Interviewer: A phenylalanine on a helix marks this site on our target, the ribonuclease P protein component from Geobacillus sp.

The target sequence: MKKKYRIKKNKEFQEVFQRGTSMANRQFVIYMLDRPEQPYFRIGLSVSKKLGKAVVRNRIKRYIRQVFLEMKDDIMPQKDYVIIARLPVAEMTYFEVKKSLLHVLRKAGALKRDIK

The starting nanobody: EVQLVESGGGLVQPGGSLRLSCAASRFLFSWHDMYWVRQAPGKGLEWVSQISADGGTTKYPDSVKGRFTISRDNAKNTLYLQMNSLRPEDTAVYYCAADIFGTGPDSITPDTFYRGQGTLVTVSS

Here is the predicted structure of the unmutated complex.
């Protein structure tokens, strides 16, 4: 995933959490902040050490990044997204991660149109 | 905008007790593990308790274990710290905090935890 799609500064990450809107399901909490001058979205990931060792956490991060990459044309631009993985994600497959992320993004109004 | 507001600090004699509270607003409080962290004069941030989002798991460093008890009321969006058998070395500003980056308690900095303004606890004769 290209670096332009990543939140680079901790201050910007904290701003999304502090000032953004939120949505959650059993697997993910997301915070979203409008960035009207930004022609694309950015993502920041929070995967706690509670979810497992580095191999597990890196796999979870890869799954989340891959979902956003695959769906980049369907996800609302001009927003920063902070995605916090909850404990059940540690045992999920890619398909389960994708299904859950699309579910929470749809409920948050973050998908450009209905996607199957 | 999310706010965390600590209260309950004050002056207390060694051996005394205090109960700290933290009111969270505009925050998905029940979805987050919460912490109490403190900063003594001239020192860095130190974690002093951790509680899981559902309240089922608590953790403490050896310096406060057996003396401090963290709790939460998710219906009221409130975090608590009961501090007993207070010592002069417990003097600090105490902060209610969330680990928004997932770094864990071993790497606490102002840049890695979202925290409130703090409440001062002074333990002195």
């Amino acid at each position: 995933m290209k670096k332009k799609y990543r939140i680079k500064k901790n201050k910007e990450f904290q701003e999304v959490f502090q000032r953004g809107t939120s949505m959650a399901n059993r697997q993910f909490v997301i915070y979203m902040l409008d960035r009207p001058e930004q022609p694309y979205f950015r993502i920041g990931l929070s995967v706690s050490k509670k979810l497992g060792k580095a191999v597990v956490r890196n796999r979870i991060k890869r799954y989340i990044r891959q979902v956003f990459l695959e769906m980049k044309d369907d996800i609302m631009p001009q927003k920063d997204y902070v995605i916090i993985a909850r404990l059940p994600v540690a045992e999920m497959t890619y398909f389960e991660v994708k299904k859950s992320l699309l579910h929470v993004l749809r409920k948050a109004g973050a998908l450009k149109r209905d996607i199957k | 905008e999310v706010q965390l507001v600590e209260s309950g600090g004050g002056l207390v004699q060694p051996g005394g007790s205090l109960r700290l509270s933290c009111a969270a607003s505009r925050f998905l409080f029940s979805w987050h593990d919460m912490y109490w962290v403190r900063q003594a004069p001239g020192k860095g941030l130190e974690w002093v308790s951790q509680i899981s989002a559902d309240g089922g798991t608590t953790k403490y460093p050896d310096s406060v274990k057996g003396r401090f008890t963290i709790s939460r009321d998710n219906a009221k969006n409130t975090l608590y710290l009961q501090m007993n058998s207070l010592r002069p070395e417990d003097t600090a500003v105490y902060y209610c905090a969330a680990d928004i980056f997932g770094t864990g308690p071993d790497s606490i900095t102002p840049d890695t935890f979202y925290r409130g303004q703090g409440t001062l606890v002074t333990v002195s004769s």

How do they meet?

Designer: Numbering each chain sequentially, that is target Phe17, touched by the binder's framework and its CDR1 and CDR3 loops. All structures and outcomes here come from computation rather than experiment. Each variant is compared with the reference, the best design so far.

Interviewer: In CDR1, His32 packs against target Tyr31 and hydrogen-bonds to it. What does histidine 32 to serine do?

Designer: The variant is far less likely to bind, by the model. No reliable pose emerges, but serine is probably too short to replace the ring.

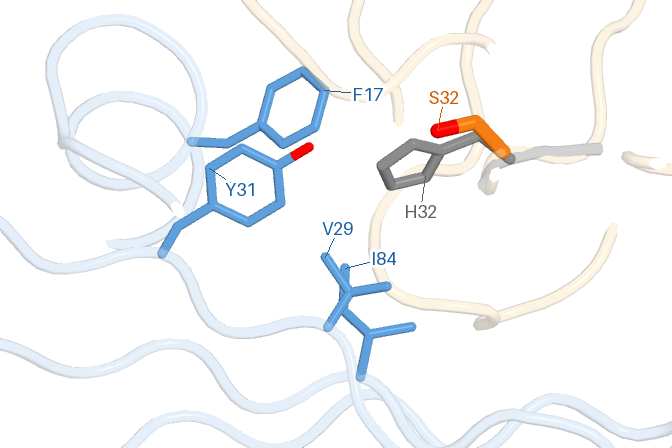
Histidine 32 (gray) to serine (orange), overlaid on the earlier pose, with target Phe17, Val29, Tyr31 and Ile84 (blue). These views use one predicted model apiece and draw its polar contacts as dashes; only those that persist from model to model count as bonds in the text.

Interviewer: And glycine 102 to alanine, in CDR3, where the backbone hydrogen-bonds to target Ser46?

Designer: Far inferior by the score, with no dependable placement. A side chain may crowd the loop or alter its bend.

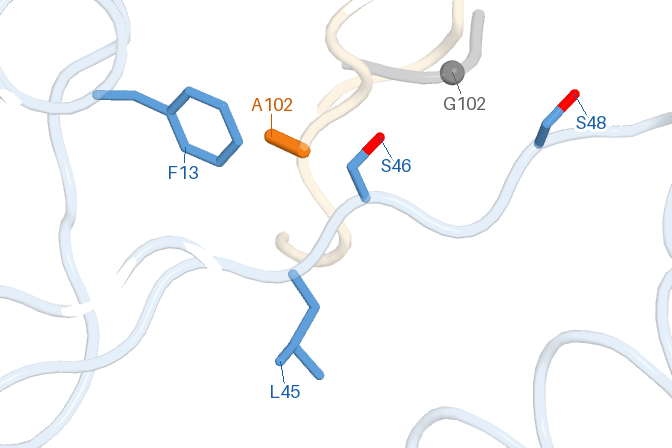
Glycine 102 to alanine, overlaid on the earlier pose, near target Phe13 and Ser46.

Interviewer: CDR3's Thr112 grazes target Gln14. What about threonine 112 to isoleucine?

Designer: Binding is less likely, by the model. The pose is uncertain, and that faint contact explains little.

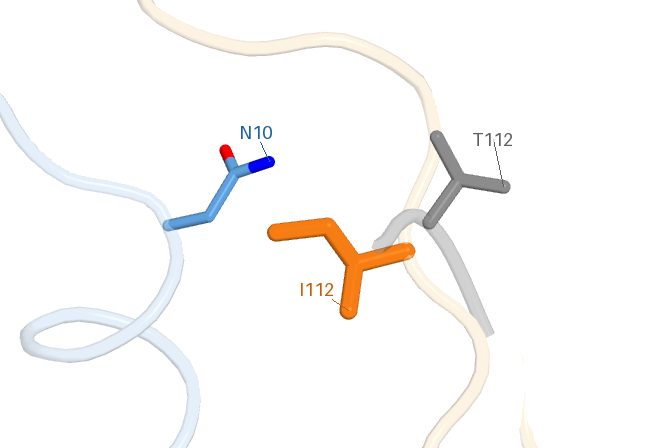
Threonine 112 to isoleucine, with target Asn10.

Interviewer: Phe101 in CDR3 rests against target Asn10, Phe13 and Gln14. Phenylalanine 101 to tyrosine?

Designer: By the score, it is far inferior. The geometry is unresolved, though the added hydroxyl may not fit.

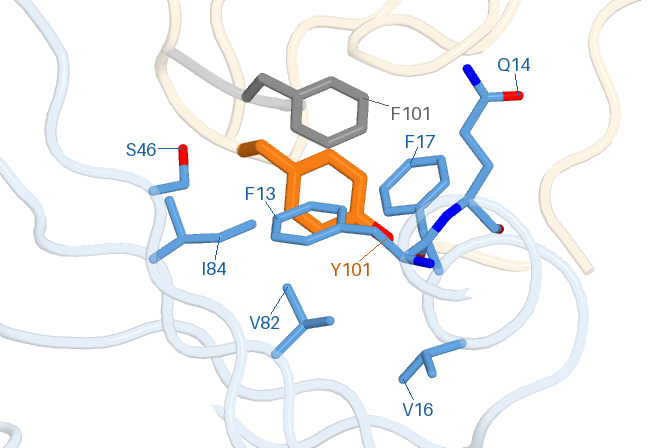
Phenylalanine 101 to tyrosine, overlaid on the earlier pose, near target Phe13, Gln14 and Ser46.

Interviewer: How about tyrosine 114 to leucine, replacing a CDR3 ring that lies against target Phe17 and Gln18?

Designer: The model makes binding far less likely and settles on no clear arrangement. Leucine may cover that helix surface less well.

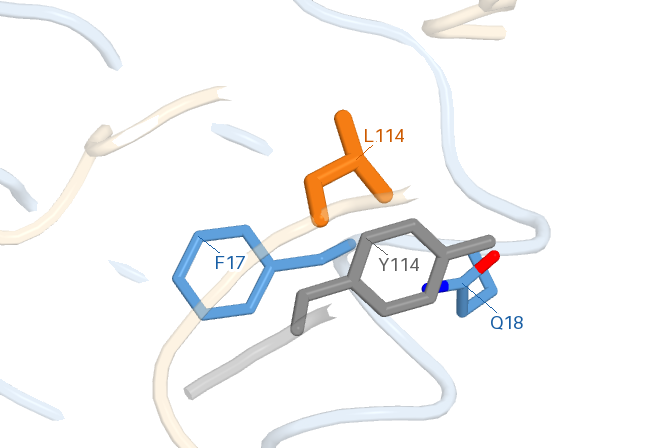
Tyrosine 114 to leucine, with target Phe17 and Gln18.

Interviewer: CDR1's Trp31 touches target Ala24, Val29 and Arg86. What follows from tryptophan 31 to leucine?

Designer: It is superior by the score and becomes the reference. Leucine touches only target Val29, so a compact hydrophobic group may sit more comfortably on this strand.

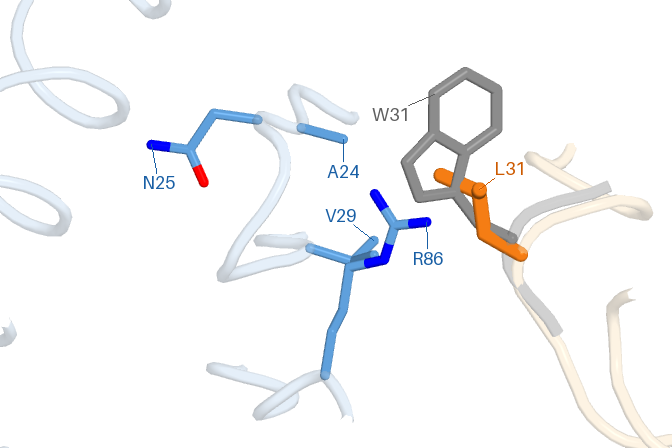
Tryptophan 31 to leucine, with target Ala24, Val29 and Arg86.

Interviewer: With Leu31 carried forward, what about glycine 102 to serine, at the backbone link to target Ser46?

Designer: That is less likely to bind, by the model. Serine only brushes target Ser46, without the hydrogen bond. Together with alanine, it suggests that even small side chains disturb this loop.

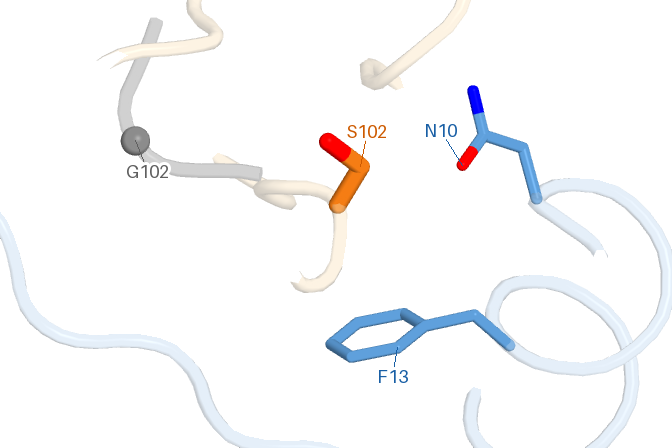
Glycine 102 to serine, with the old binder overlaid on the new pose, near target Asn10 and Phe13.

Interviewer: CDR3's Ile100 contacts target Phe13, Gln14 and Phe17, and its backbone bonds to Ser46. Isoleucine 100 to valine?

Designer: The score rates it inferior. Valine keeps the bond and target Phe17 but loses Phe13 and Gln14, presumably for lack of reach.

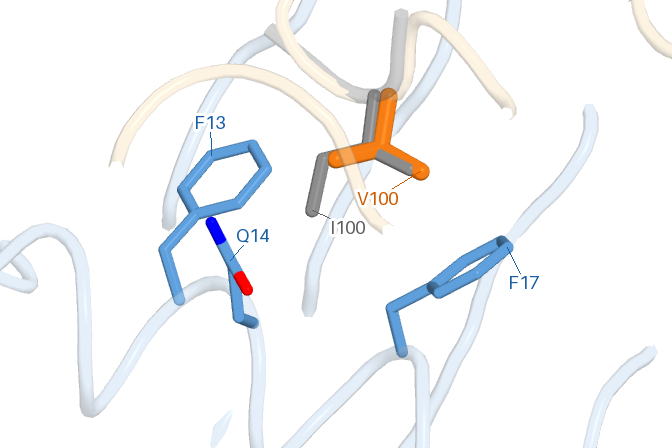
Isoleucine 100 to valine, with target Phe13, Gln14 and Phe17.

Interviewer: How does phenylalanine 101 to tyrosine fare on this reference, where the ring still meets target Asn10, Phe13 and Gln14?

Designer: Again far less likely to bind, by the model, and without a trustworthy pose. Extra length and polarity seem unwelcome beside target Phe13.

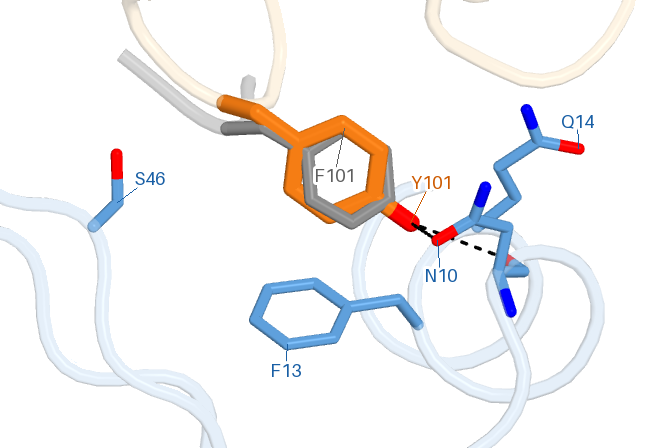
Phenylalanine 101 to tyrosine, with target Asn10, Phe13, Gln14 and Ser46.

Interviewer: And tyrosine 114 to leucine on this reference, where tyrosine covers target Phe17 and Gln18?

Designer: Inferior by the score. Leucine touches both, but framework Glu1 loses target Gln18, and framework Val2 loses target Phe17. The ring may help seat the binder's N-terminus.

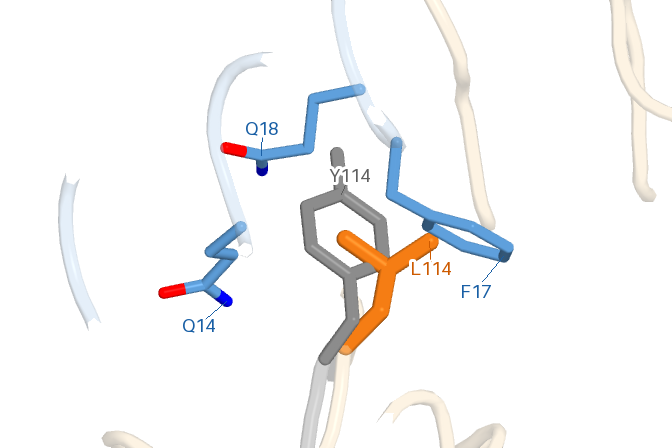
Tyrosine 114 to leucine, with target Gln14, Phe17 and Gln18.

Interviewer: Binder Leu31 leans on target Val29. What of leucine 31 to glutamate?

Designer: By the model, binding becomes less likely. Glutamate keeps that contact and adds a salt bridge to target Arg86, which perhaps cannot repay the cost of putting charge against a hydrophobic patch.

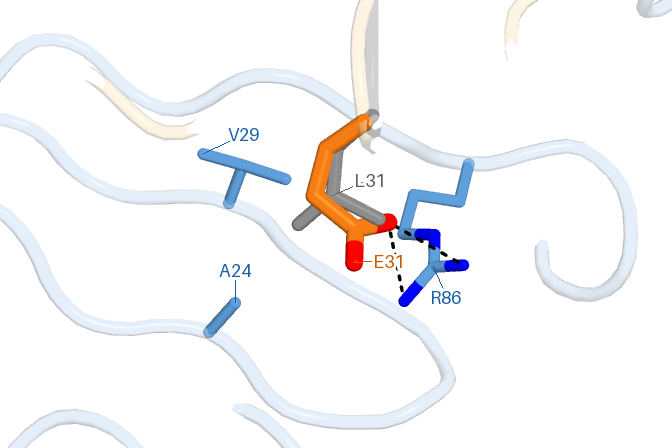
Leucine 31 to glutamate, with target Ala24, Val29 and Arg86.

Interviewer: What about phenylalanine 101 to leucine, replacing the ring against target Asn10, Phe13 and Gln14?

Designer: This variant is more likely to bind, by the model, and is the new reference. Leucine packs against target Asn10 and Phe13, and its backbone gains a hydrogen bond to Ser46, although binder Ile100 loses target Gln14. A smaller side chain may let the loop settle against the strand.

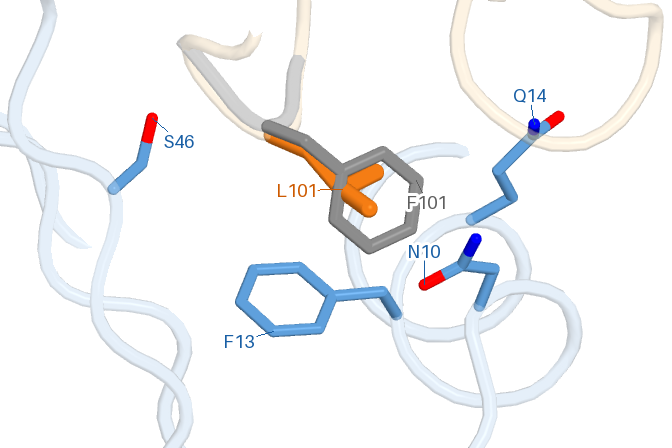
Phenylalanine 101 to leucine, with target Asn10, Phe13, Gln14 and Ser46.

Interviewer: Thr103 in CDR3 scarcely reaches target Lys49. Threonine 103 to valine?

Designer: It is superior by the score, so the change joins the reference. Valine's contact is just as faint, and binder Glu1 loses a salt bridge to target Arg19. The contacts do not explain the gain.

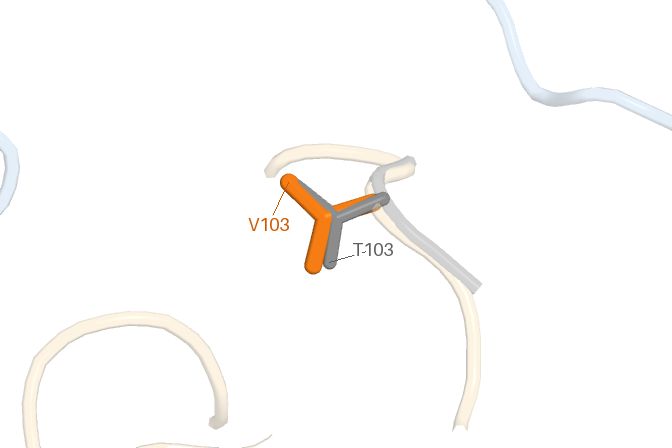
Threonine 103 to valine, with no target residue close enough to draw.

Interviewer: Binder Ile100 now touches target Phe13 and Phe17 and still bonds to Ser46. How does isoleucine 100 to leucine do?

Designer: Far inferior by the score. Leucine keeps the bond and target Phe17 but trades Phe13 for Gln14, while binder Leu101 loses its bond to target Ser46. Given valine's result, both length and branching seem to matter.

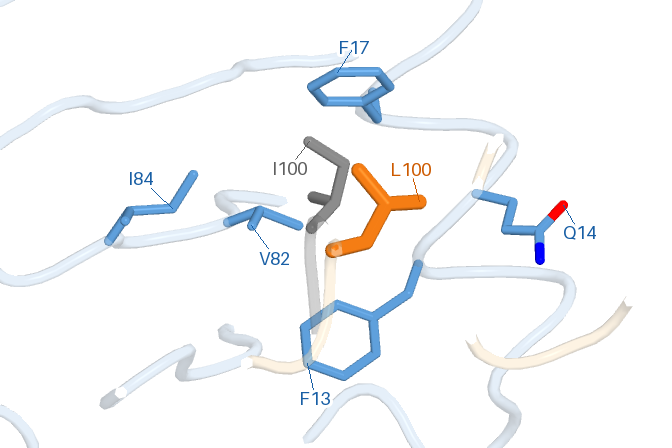
Isoleucine 100 to leucine, with target Phe13, Gln14 and Phe17.

Interviewer: And leucine 101 to isoleucine? In this reference, leucine meets target Asn10, Phe13 and Gln14, besides bonding to Ser46.

Designer: The model finds it far less likely to bind. Only the backbone bond survives. Branching nearer the backbone probably keeps the side chain from lying against the helix.

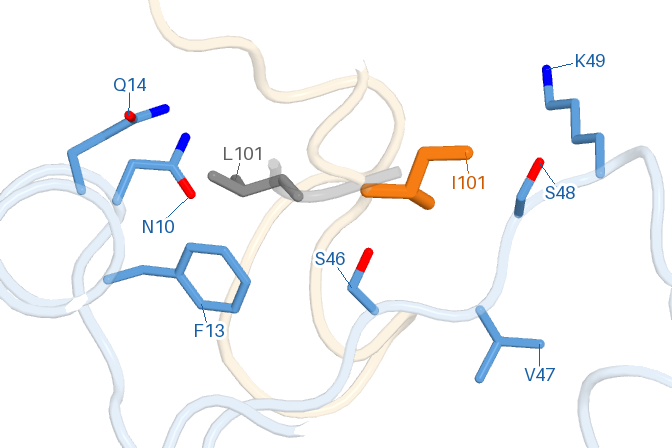
Leucine 101 to isoleucine, with target Asn10, Phe13, Gln14 and Ser46.

Interviewer: CDR3's Phe113 skims target Gln14. What does phenylalanine 113 to arginine bring?

Designer: A far inferior variant by the score, with no convincing pose. Phenylalanine may support the loop's own structure in a way a charged chain cannot.

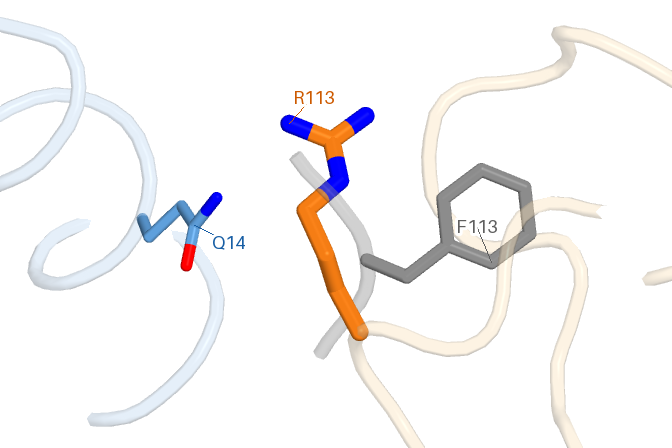
Phenylalanine 113 to arginine, with target Gln14.

Interviewer: From that same light contact, phenylalanine 113 to tryptophan?

Designer: Less likely to bind, by the model, despite a new backbone hydrogen bond to target Gln14. The larger ring may support the loop imperfectly.

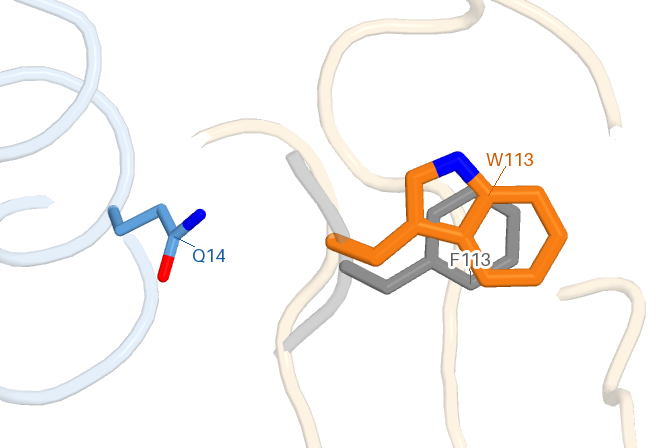
Phenylalanine 113 to tryptophan, with target Gln14.

Interviewer: Gln50 in CDR2 has no consistent target contact. What about glutamine 50 to glutamate?

Designer: It comes out inferior by the score. Glutamate forms a salt bridge with target Lys50, but binder Leu28 loses a backbone hydrogen bond to target Tyr31. Binder Asp33 already pairs with that lysine, so another acid may add little.

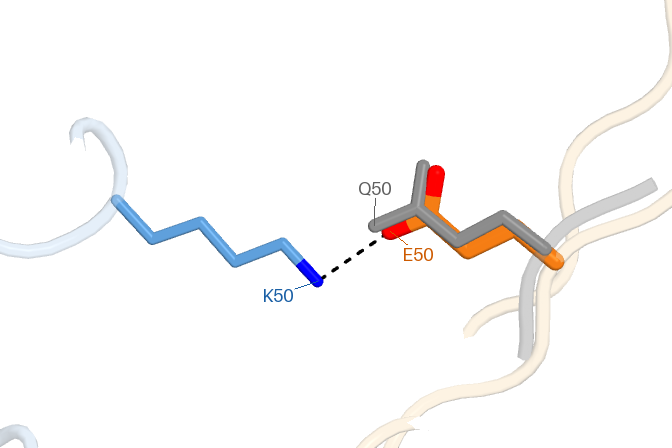
Glutamine 50 to glutamate, with target Lys50.

Interviewer: Which design is best overall?

Designer: The one combining tryptophan 31 to leucine, phenylalanine 101 to leucine and threonine 103 to valine. By the model, it is far more likely to bind than the start, with moderate confidence in its interface.

Its sequence: EVQLVESGGGLVQPGGSLRLSCAASRFLFSLHDMYWVRQAPGKGLEWVSQISADGGTTKYPDSVKGRFTISRDNAKNTLYLQMNSLRPEDTAVYYCAADILGVGPDSITPDTFYRGQGTLVTVSS

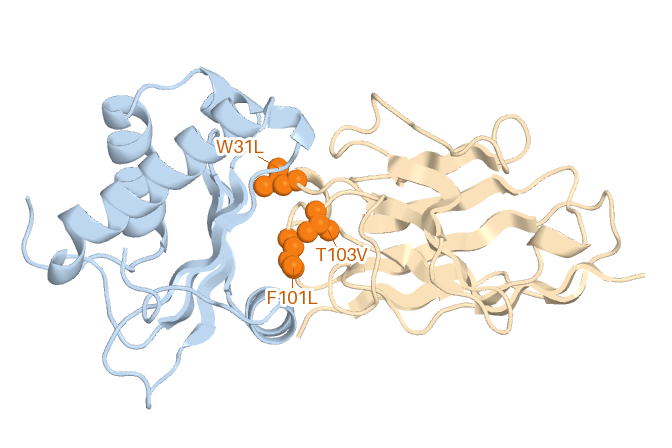
The final complex, with the target pale blue, the binder pale orange and the changed side chains as orange spheres.

Interviewer: So what does this target want from a binder?

Designer: The predictions favor closely fitted hydrophobic side chains on the target helix bearing Phe13 and Phe17: isoleucine at binder position 100, leucine at 101 and tyrosine at 114. They favor glycine at 102, with the backbone of 100 to 102 hydrogen-bonding to target Ser46.

In CDR1, they favor histidine at 32 against target Tyr31 and leucine at 31 against target Val29. Binder Val103, Thr112 and Phe113 are also preferred, for less evident reasons. Binder Glu1, Val2, Phe27, Leu28, Asp33 and Asp111 make contacts too, but no variant tests them.

The predictions argue against side chains at 102, serine at 32, leucine at 114, tyrosine at 101, shortening at 100, and swapping leucine and isoleucine at 100 or 101. They also disfavor the charges tried at binder positions 31, 50 and 113, even where a salt bridge forms.